# Learning an enzyme's surface, one substitution at a time

The target here is an M23 family metallopeptidase from Bacteria, possibly a single domain of the full protein. Enzymes of this family typically use zinc to cut peptide bonds in bacterial cell walls.

Target sequence: MSASLGLGQLPSSGSAPTPKPALVTPRTDASPGKGAWPLSPRPRVVRGFAPPSVRWKAGHRGVDLSGRAGRAVLNAKAGTVTFAGKIAGKGVVVVDIGSGLRVTYEPVAASVKVGQKVKTGQPLGSLLLGQSHCFPGACLHWGLIRGERYLNPLQLVGYLPVRLLPLP

The binder is a minibinder of 85 residues: a short helix, a few small strands, then a loop leading into a long second helix.

Starting design: QNNINGDEPPSEEELEELMKNSPKGLVDLYYEDGKLKLKNKITGEIKEFPPDFKPDYIIDDMMKVASEAYKAAQAAKAAEEAAEQ

Structure prediction before any mutation:
Amino acid sequence: MSASLGLGQLPSSGSAPTPKPALVTPRTDASPGKGAWPLSPRPRVVRGFAPPSVRWKAGHRGVDLSGRAGRAVLNAKAGTVTFAGKIAGKGVVVVDIGSGLRVTYEPVAASVKVGQKVKTGQPLGSLLLGQSHCFPGACLHWGLIRGERYLNPLQLVGYLPVRLLPLP
Amino acid sequence: QNNINGDEPPSEEELEELMKNSPKGLVDLYYEDGKLKLKNKITGEIKEFPPDFKPDYIIDDMMKVASEAYKAAQAAKAAEEAAEQ
């Protein structure tokens, strides 16, 4: 059957005591698998998910994906656009994908409008230059949020093992 | 977000620049009594930023509030249309 908990997720394997594959259970409400990568070809993760311990403190509330300015930014999962425009001069698209979840994309020159329904893989706009650590390329900051809680958006593309495995 | 100094609150001039290209019909970001505040203009809800906040939190919170404001406006419009029946 499909790959285990070792898929790309930070394996906390080092001194981890006996592995607990039974504890790698499906997260029914928090595992929105079966999405698509928001850049094509599949991007490299340049900066990983490291949310702050307290919401207003420093951290990384999503992931940064390598790309190039002008590259199409693709909708990761079907939903409804709830914001498309500029915030502090940065183009942003937000898509509500149901179940209390929303996906964020920045910096994007949006080609969609608020209220628009969008399919998985549908273009949302074009990637803009924004972050200096990706120069001469561009990075897409990609986020997944439930209410006030930041989640690792890589789970949308099967990065977290709990949705990839049949349980024993 | 990344353009605001990481350890200091934005100046009034920086705040004006932030808002210049932001969704002014949905959110308002301003100082009141020395505290930075974010208003959802559709619901009227106001949040205060804690004094030790970091700049990237401002942008994230504005995105959240703008999305909430849009959804509230849609709900209000739907309720108004139902009441007209």
């Amino acid at each position: 059957m499909s790959a285990s908990l070792g898929l790309g997720q930070l394996p906390s394997s080092g001194s981890a005591p006996t592995p607990k594959p039974a504890l790698v259970t499906p997260r029914t409400d928090a595992s929105p698998g079966k999405g698509a990568w928001p850049l094509s070809p599949r991007p490299r993760v340049v900066r990983g998910f490291a949310p702050p311990s307290v919401r207003w403190k420093a951290g990384h509330r999503g992931v940064d994906l390598s790309g190039r300015a002008g590259r199409a930014v693709l909708n990761a999962k079907a939903g409804t656009v709830t914001f498309a425009g500029k915030i502090a001069g940065k183009g942003v698209v937000v898509v509500d994908i149901g179940s209390g979840l929303r996906v964020t994309y920045e910096p994007v020159a949006a080609s969609v409008k608020v209220g628009q329904k969008v399919k998985t893989g549908q273009p949302l706009g074009s990637l803009l230059l924004g972050q200096s650590h990706c120069f001469p390329g561009a990075c897409l900051h990609w986020g997944l949020i439930r209410g006030e809680r930041y989640l690792n958006p890589l789970q949308l593309v099967g990065y977290l093992p709990v949705r990839l495995l049949p349980l024993p | 977000q990344n353009n605001i100094n990481g350890d200091e609150p934005p100046s009034e001039e920086e705040l004006e620049e932030l808002m210049k290209n932001s969704p002014k019909g949905l959110v308002d970001l301003y100082y009141e009594d020395g505290k930075l505040k974010l208003k959802n203009k559709i619901t009227g809800e106001i949040k205060e930023f804690p004094p030790d906040f970091k700049p990237d939190y401002i942008i994230d919170d504005m995105m959240k509030v703008a999305s909430e404001a849009y959804k509230a406006a849609q709900a209000a419009k739907a309720a108004e249309e139902a009441a007209e029946q």

All structures here are computed models, and every change in binding was likewise predicted, not measured. For the starting design, the model could not settle on a reliable placement against the target, so there was no trustworthy list of contacts. Each design below was compared with the working design, meaning the best one so far.

## The loop before the long helix, and the helix behind it

The first design carried two substitutions, P50E in the loop and K71Q in the second helix. With no reliable placement, neither P50 nor K71 could be assigned a partner on the target. Introducing P50E and K71Q into the binder was predicted to lower its affinity for the target. The placement stayed unreliable, so the contacts can't explain the drop. The starting design remained the working design.

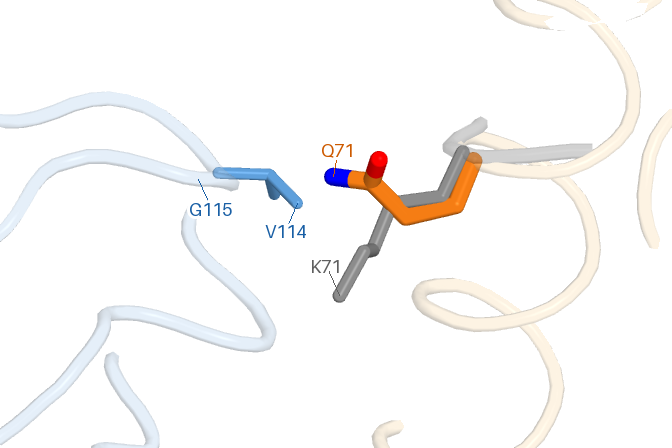
K71Q, with the old side chain in gray, the new one in orange and target residues V114 and G115 in blue. The close-ups each come from a single predicted structure, whose polar contacts are dashed; the description keeps to bonds found in a majority of the models.

The next design paired K54T, in the same loop, with D61Q, early in the second helix. Again, the old residues had no dependable contacts to describe. Together, K54T and D61Q were predicted to be favorable for binding, by a large margin, and the binder now had a well-defined placement. T54 formed a backbone-to-backbone hydrogen bond with the target's W56, while its side chain made another to the W56 backbone and rested against K57 and A58. Q61 only brushed E148. Threonine's small, polar side chain probably suits this spot, though the pair was not separated. Both substitutions were carried forward.

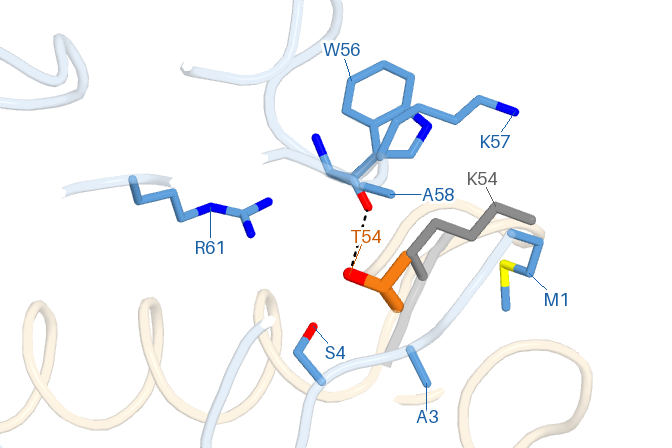
K54T beside target residues W56, K57, A58 and R61, with M1, A3 and S4 also drawn.

## The acidic position on the second helix, and its neighbor

Next came N21S, at the first helix, and D60N, on the second. N21 made only slight contact with the target's K86. D60 did more: it lay against R61 and Y150 and hydrogen-bonded to Y150. N21S and D60N together were predicted to weaken binding to the target severely, and the reliable placement disappeared. Asparagine is close to aspartate in size but has no negative charge to offer the positive R61, which may be part of the reason. The working design stayed as it was.

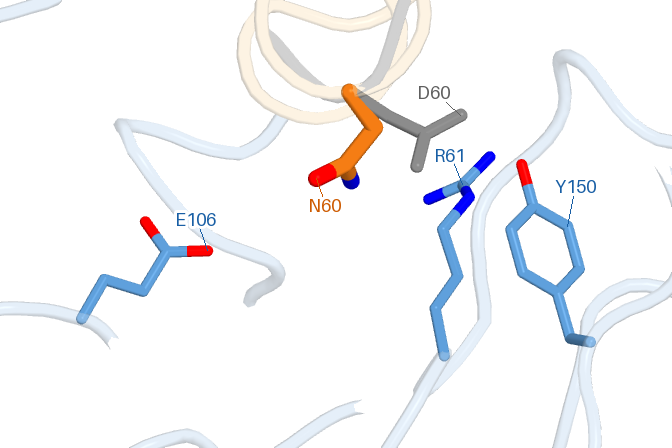
D60N, with target residues R61, E106 and Y150.

M63K was tested alone. M63, also on the second helix, sat against a largely greasy patch of the target made up of I87, V92, V94 and T104. Predicted binding affinity following M63K turned out far lower, and the binder lost its defined position. Putting a charged side chain where a nonpolar one had been is a plausible cause. The methionine stayed in the working design.

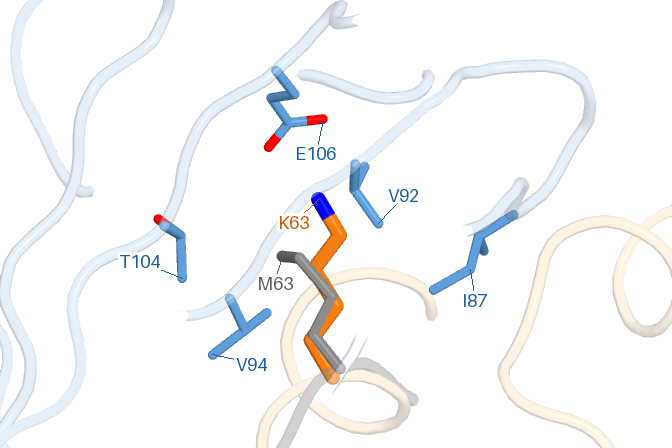
M63K, with target residues I87, V92, V94, T104 and E106.

Both helix positions then changed at once, with D60E and M63F. D60 still faced R61 and Y150, and M63 still covered the greasy patch. D60E keeps the negative charge on a longer side chain; M63F keeps a nonpolar side chain but makes it a bulky ring. Introducing D60E and M63F into the binder was predicted to lower its affinity for the target greatly, again with no dependable placement. Size may matter at one or both positions, but this pair can't say which. Neither substitution was kept.

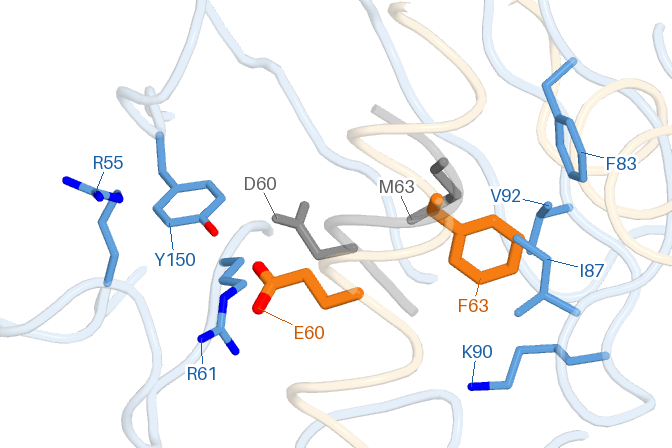
D60E and M63F, with target residues R55, R61, F83, I87, K90, V92 and Y150.

D60V put position 60 to the test by itself. The aspartate it replaced had the same contacts as before: R61, and Y150 with its hydrogen bond. D60V was predicted to be highly unfavorable for binding, and the placement was lost. Valine has neither a charge for R61 nor a polar group to hydrogen-bond with Y150, which fits the result. The working design kept D60.

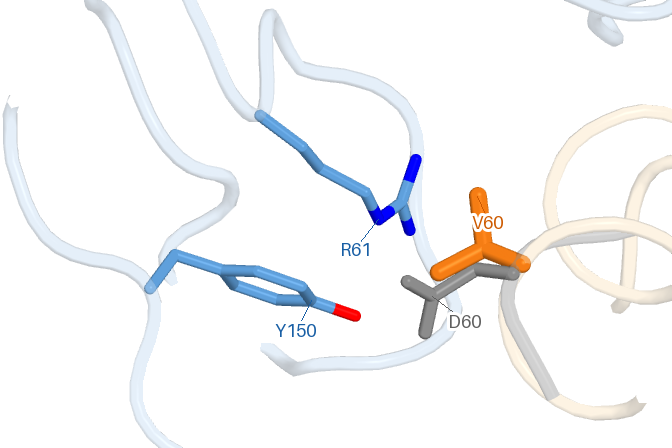
D60V, with target residues R61 and Y150.

## The loop again, and the first turn of the helix

D52L and T54I replaced two polar loop residues with greasy ones. D52 hydrogen-bonded to W56 and formed a salt bridge with K57. T54 had its two hydrogen bonds to W56, one from its backbone and one from its side chain, and rested against K57 and A58. Together, D52L and T54I were predicted to weaken binding to the target drastically, with no reliable placement left. Leucine can't form a salt bridge, and isoleucine's side chain can't hydrogen-bond, so lost polar contacts are a reasonable suspicion. Neither change was adopted.

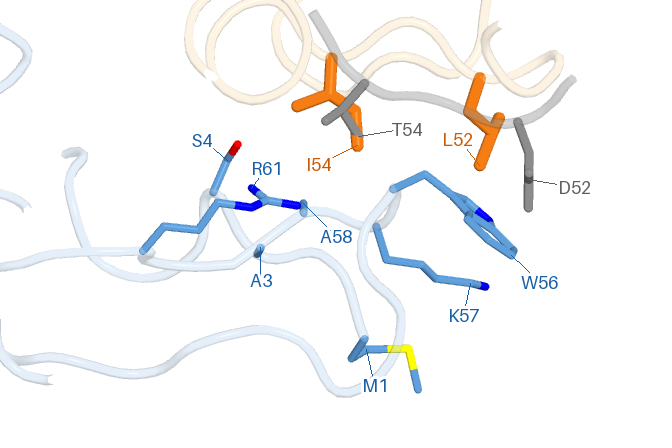
D52L and T54I, with target residues W56, K57, A58 and R61, and M1, A3 and S4 also drawn.

Just beyond, where the second helix begins, P55A and D56S were introduced together. P55 had no lasting contact with the target, and D56 made only a light one with R61. Predicted binding affinity following P55A and D56S turned out far lower, and the placement dissolved. Such sparse contacts don't explain so large a loss. The original pair stayed.

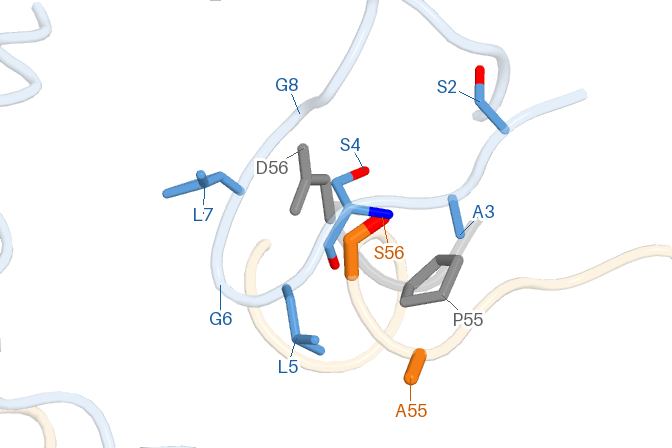
P55A and D56S, with target residues S2 through G8.

## The ring on the second helix

Farther along the helix, Y70L replaced an aromatic side chain with a branched, nonaromatic one. Y70 had rested against T82, V114 and G115. Introducing Y70L into the binder was predicted to lower its affinity for the target sharply, and no trustworthy placement remained. Leucine is greasy too, so the loss may reflect its smaller size or its lack of a flat ring. Y70 was retained.

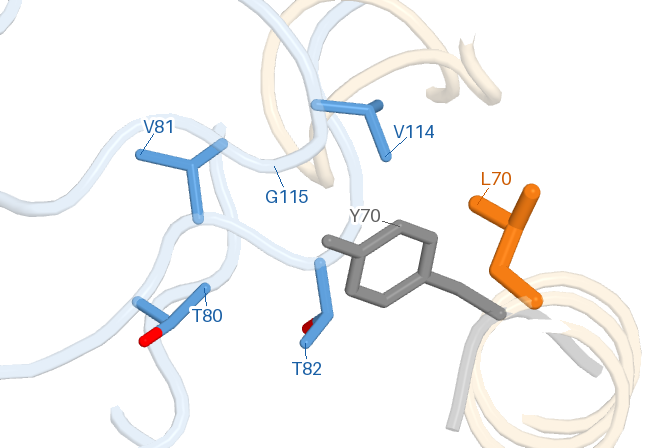
Y70L, with target residues V114, G115, T80, V81 and T82.

## Two loop positions with little contact

N3D, near the start of the chain, was combined with F53A, in the loop before the long helix. N3 had no steady contact with the target, and F53 made only a slight one with W56. N3D and F53A together were predicted to be favorable for binding, a plain improvement. Yet D3 still found no steady partner, A53 touched W56 as lightly as F53 had, and K71 lost its contact with D96. The contacts therefore don't account for the gain. Both substitutions joined the working design.

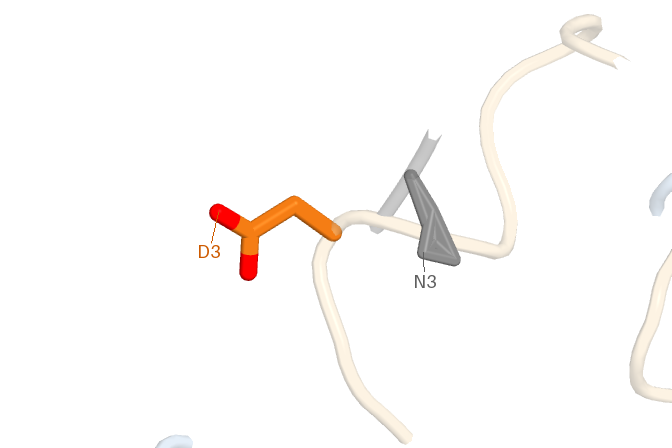
N3D, with no target residue close enough to be drawn.

## Position 63 in a changed background

M63K was then tried again, this time alongside D3 and A53. M63 still lay against I87, V92, V94 and T104. In this background, M63K was predicted to strengthen binding to the target, again by a plain margin. K63 kept its contact with I87 and V92 and gained a salt bridge with E106, while L26 of the binder came to rest against F83. The attraction between lysine and glutamate is a likely contributor. Why the same substitution had failed earlier is not clear from the contacts. K63 was carried forward.

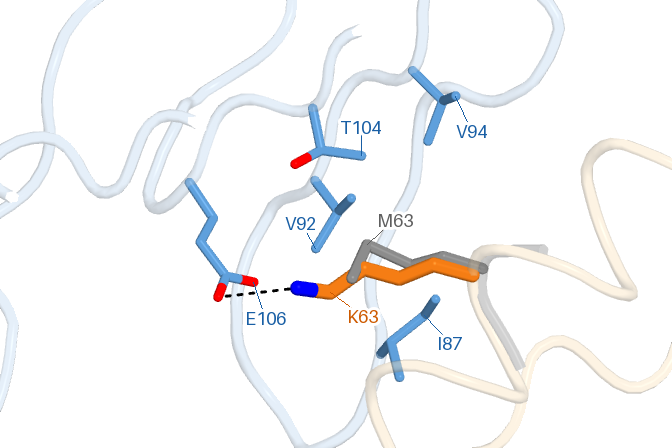
M63K, with target residues I87, V92, V94, T104 and E106.

## An N-terminal glycine, the ring and the loop proline

G6P, near the binder's start, was paired with Y70F. G6 grazed A58 of the target, and Y70 held its place against T82, V114 and G115. Predicted binding affinity following G6P and Y70F turned out far lower, and the placement was lost. Proline is more rigid than glycine, which might have disturbed the N-terminal loop, but the pair leaves the cause open. Neither was kept.

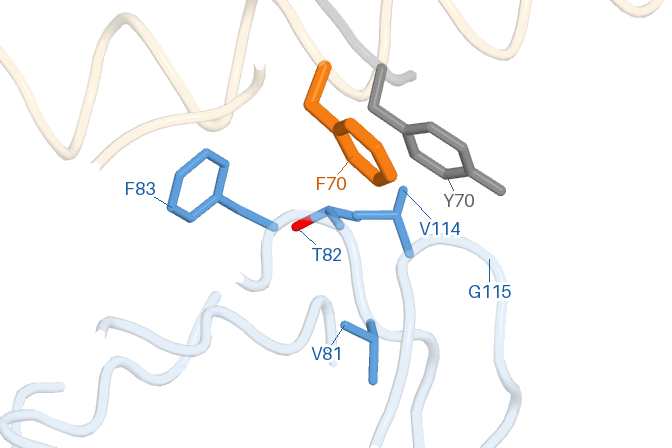
Y70F, with target residues T82, V114, G115, V81 and F83.

P50A then changed one loop residue. P50 lay against the target's W56. Introducing P50A into the binder was predicted to lower its affinity for the target severely, leaving no dependable placement. Alanine is smaller and offers less surface to the tryptophan, a possible reason. P50 stayed.

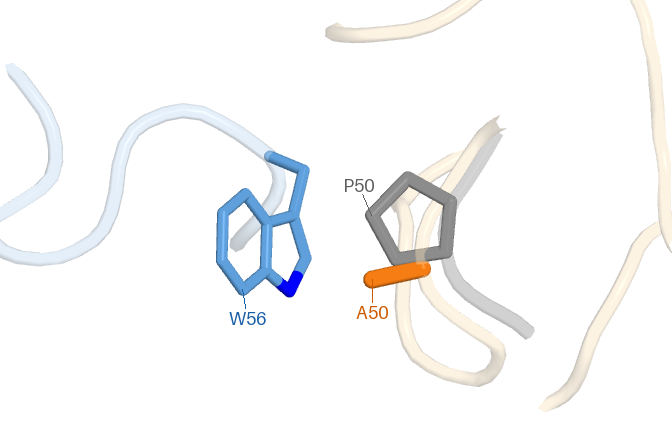
P50A, with target residue W56.

## A strand away from the target

K47I swapped a charged residue for a greasy one on the third strand, where K47 had no lasting contact with the target. K47I was predicted to be neutral for binding. I47 made no steady contact either, in keeping with a position outside the interface. The working design kept its lysine.

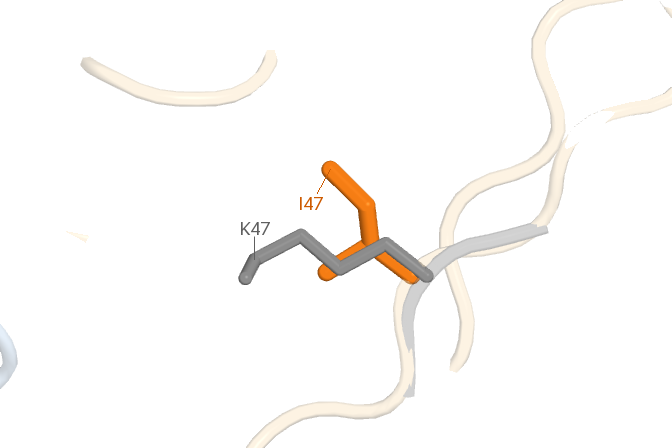
K47I, with no target residue close enough to be drawn.

## Loop and helix together

T54V and K63Y came as a pair. T54 still had both hydrogen bonds to W56 and its contact with K57; K63 touched I87 and V92 and held its salt bridge with E106. T54V and K63Y together were predicted to weaken binding to the target greatly. V54 kept the backbone-to-backbone bond and the K57 contact but lost the side-chain hydrogen bond. Y63 covered F83, I87, V92 and V94 but gave up the salt bridge. The binder also shifted, and contacts from L26, I59 and Y70 were lost. Fewer polar interactions may explain part of the decline. Neither substitution was adopted.

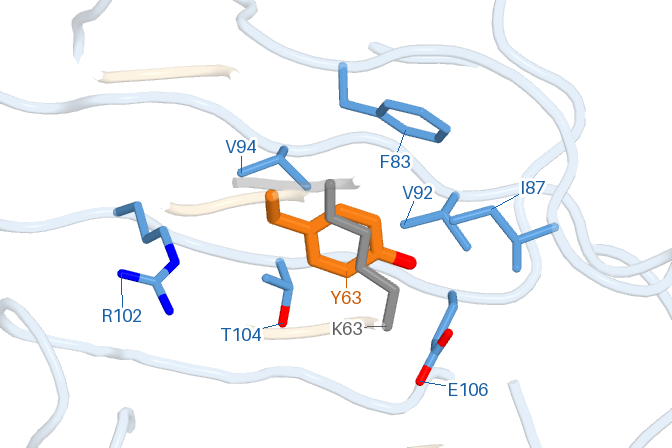
K63Y, with target residues F83, I87, V92, V94, E106, R102 and T104.

## The ring once more, with a distant strand

Y31K, on the first strand, was joined by Y70F. Y31 had no steady contact with the target, while Y70 rested against T82, V114 and G115. Predicted binding affinity following Y31K and Y70F turned out higher, a plain gain. K31 remained without a steady contact, and F70 kept all three of the tyrosine's. Elsewhere, D7 came to lie against K57 and hydrogen-bonded to the A58 backbone. Attraction between D7 and the positive K57 may have helped, though the contacts don't show which substitution brought it about. Both were carried forward.

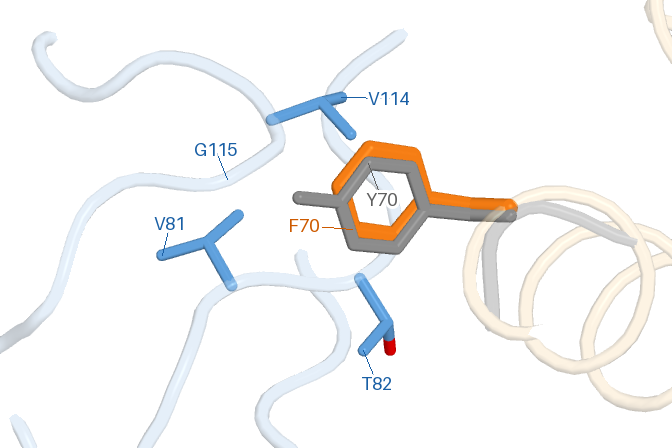
Y70F, with target residues T82, V114, G115 and V81.

This was the best design overall, predicted to bind far better than the starting design, and with a reliable placement.

Final design: QNDINGDEPPSEEELEELMKNSPKGLVDLYKEDGKLKLKNKITGEIKEFPPDATPDYIIDQMKKVASEAFKAAQAAKAAEEAAEQ

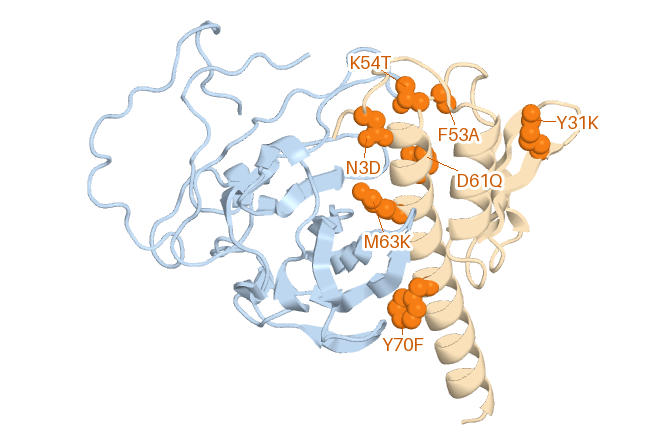
The whole final complex, with the target in pale blue, the binder in pale orange and the side chains that differ from the start as orange spheres.

## What this target wants from a binder

The predictions favor a polar, well-fitted loop around the target's W56 and K57. D52 supplies a negative charge for K57, T54 a small side chain that can hydrogen-bond, and P50 a compact surface against W56. Replacing P50 with alanine alone was costly; the evidence at 52 and 54 comes from paired changes.

On the second helix, position 60 favors aspartate, facing R61 and Y150. Valine failed there alone, while asparagine and glutamate failed in company. Position 70 favors an aromatic ring against T82, V114 and G115: tyrosine and phenylalanine both appeared in successful designs, whereas leucine did not. Position 63 depends on its background. Methionine served at first, and lysine later did better, reaching E106 while still touching I87 and V92. The aromatic replacements there fared badly, but always alongside another change.

Charge matching recurs at the edges, with K64 facing E148, K71 facing D96 and D7 facing K57. The predictions advise against greasy replacements for the loop's polar residues, and urge caution with G6, P55 and D56, where paired changes did badly despite slight contacts. Position 47, away from the surface, appears freer to vary.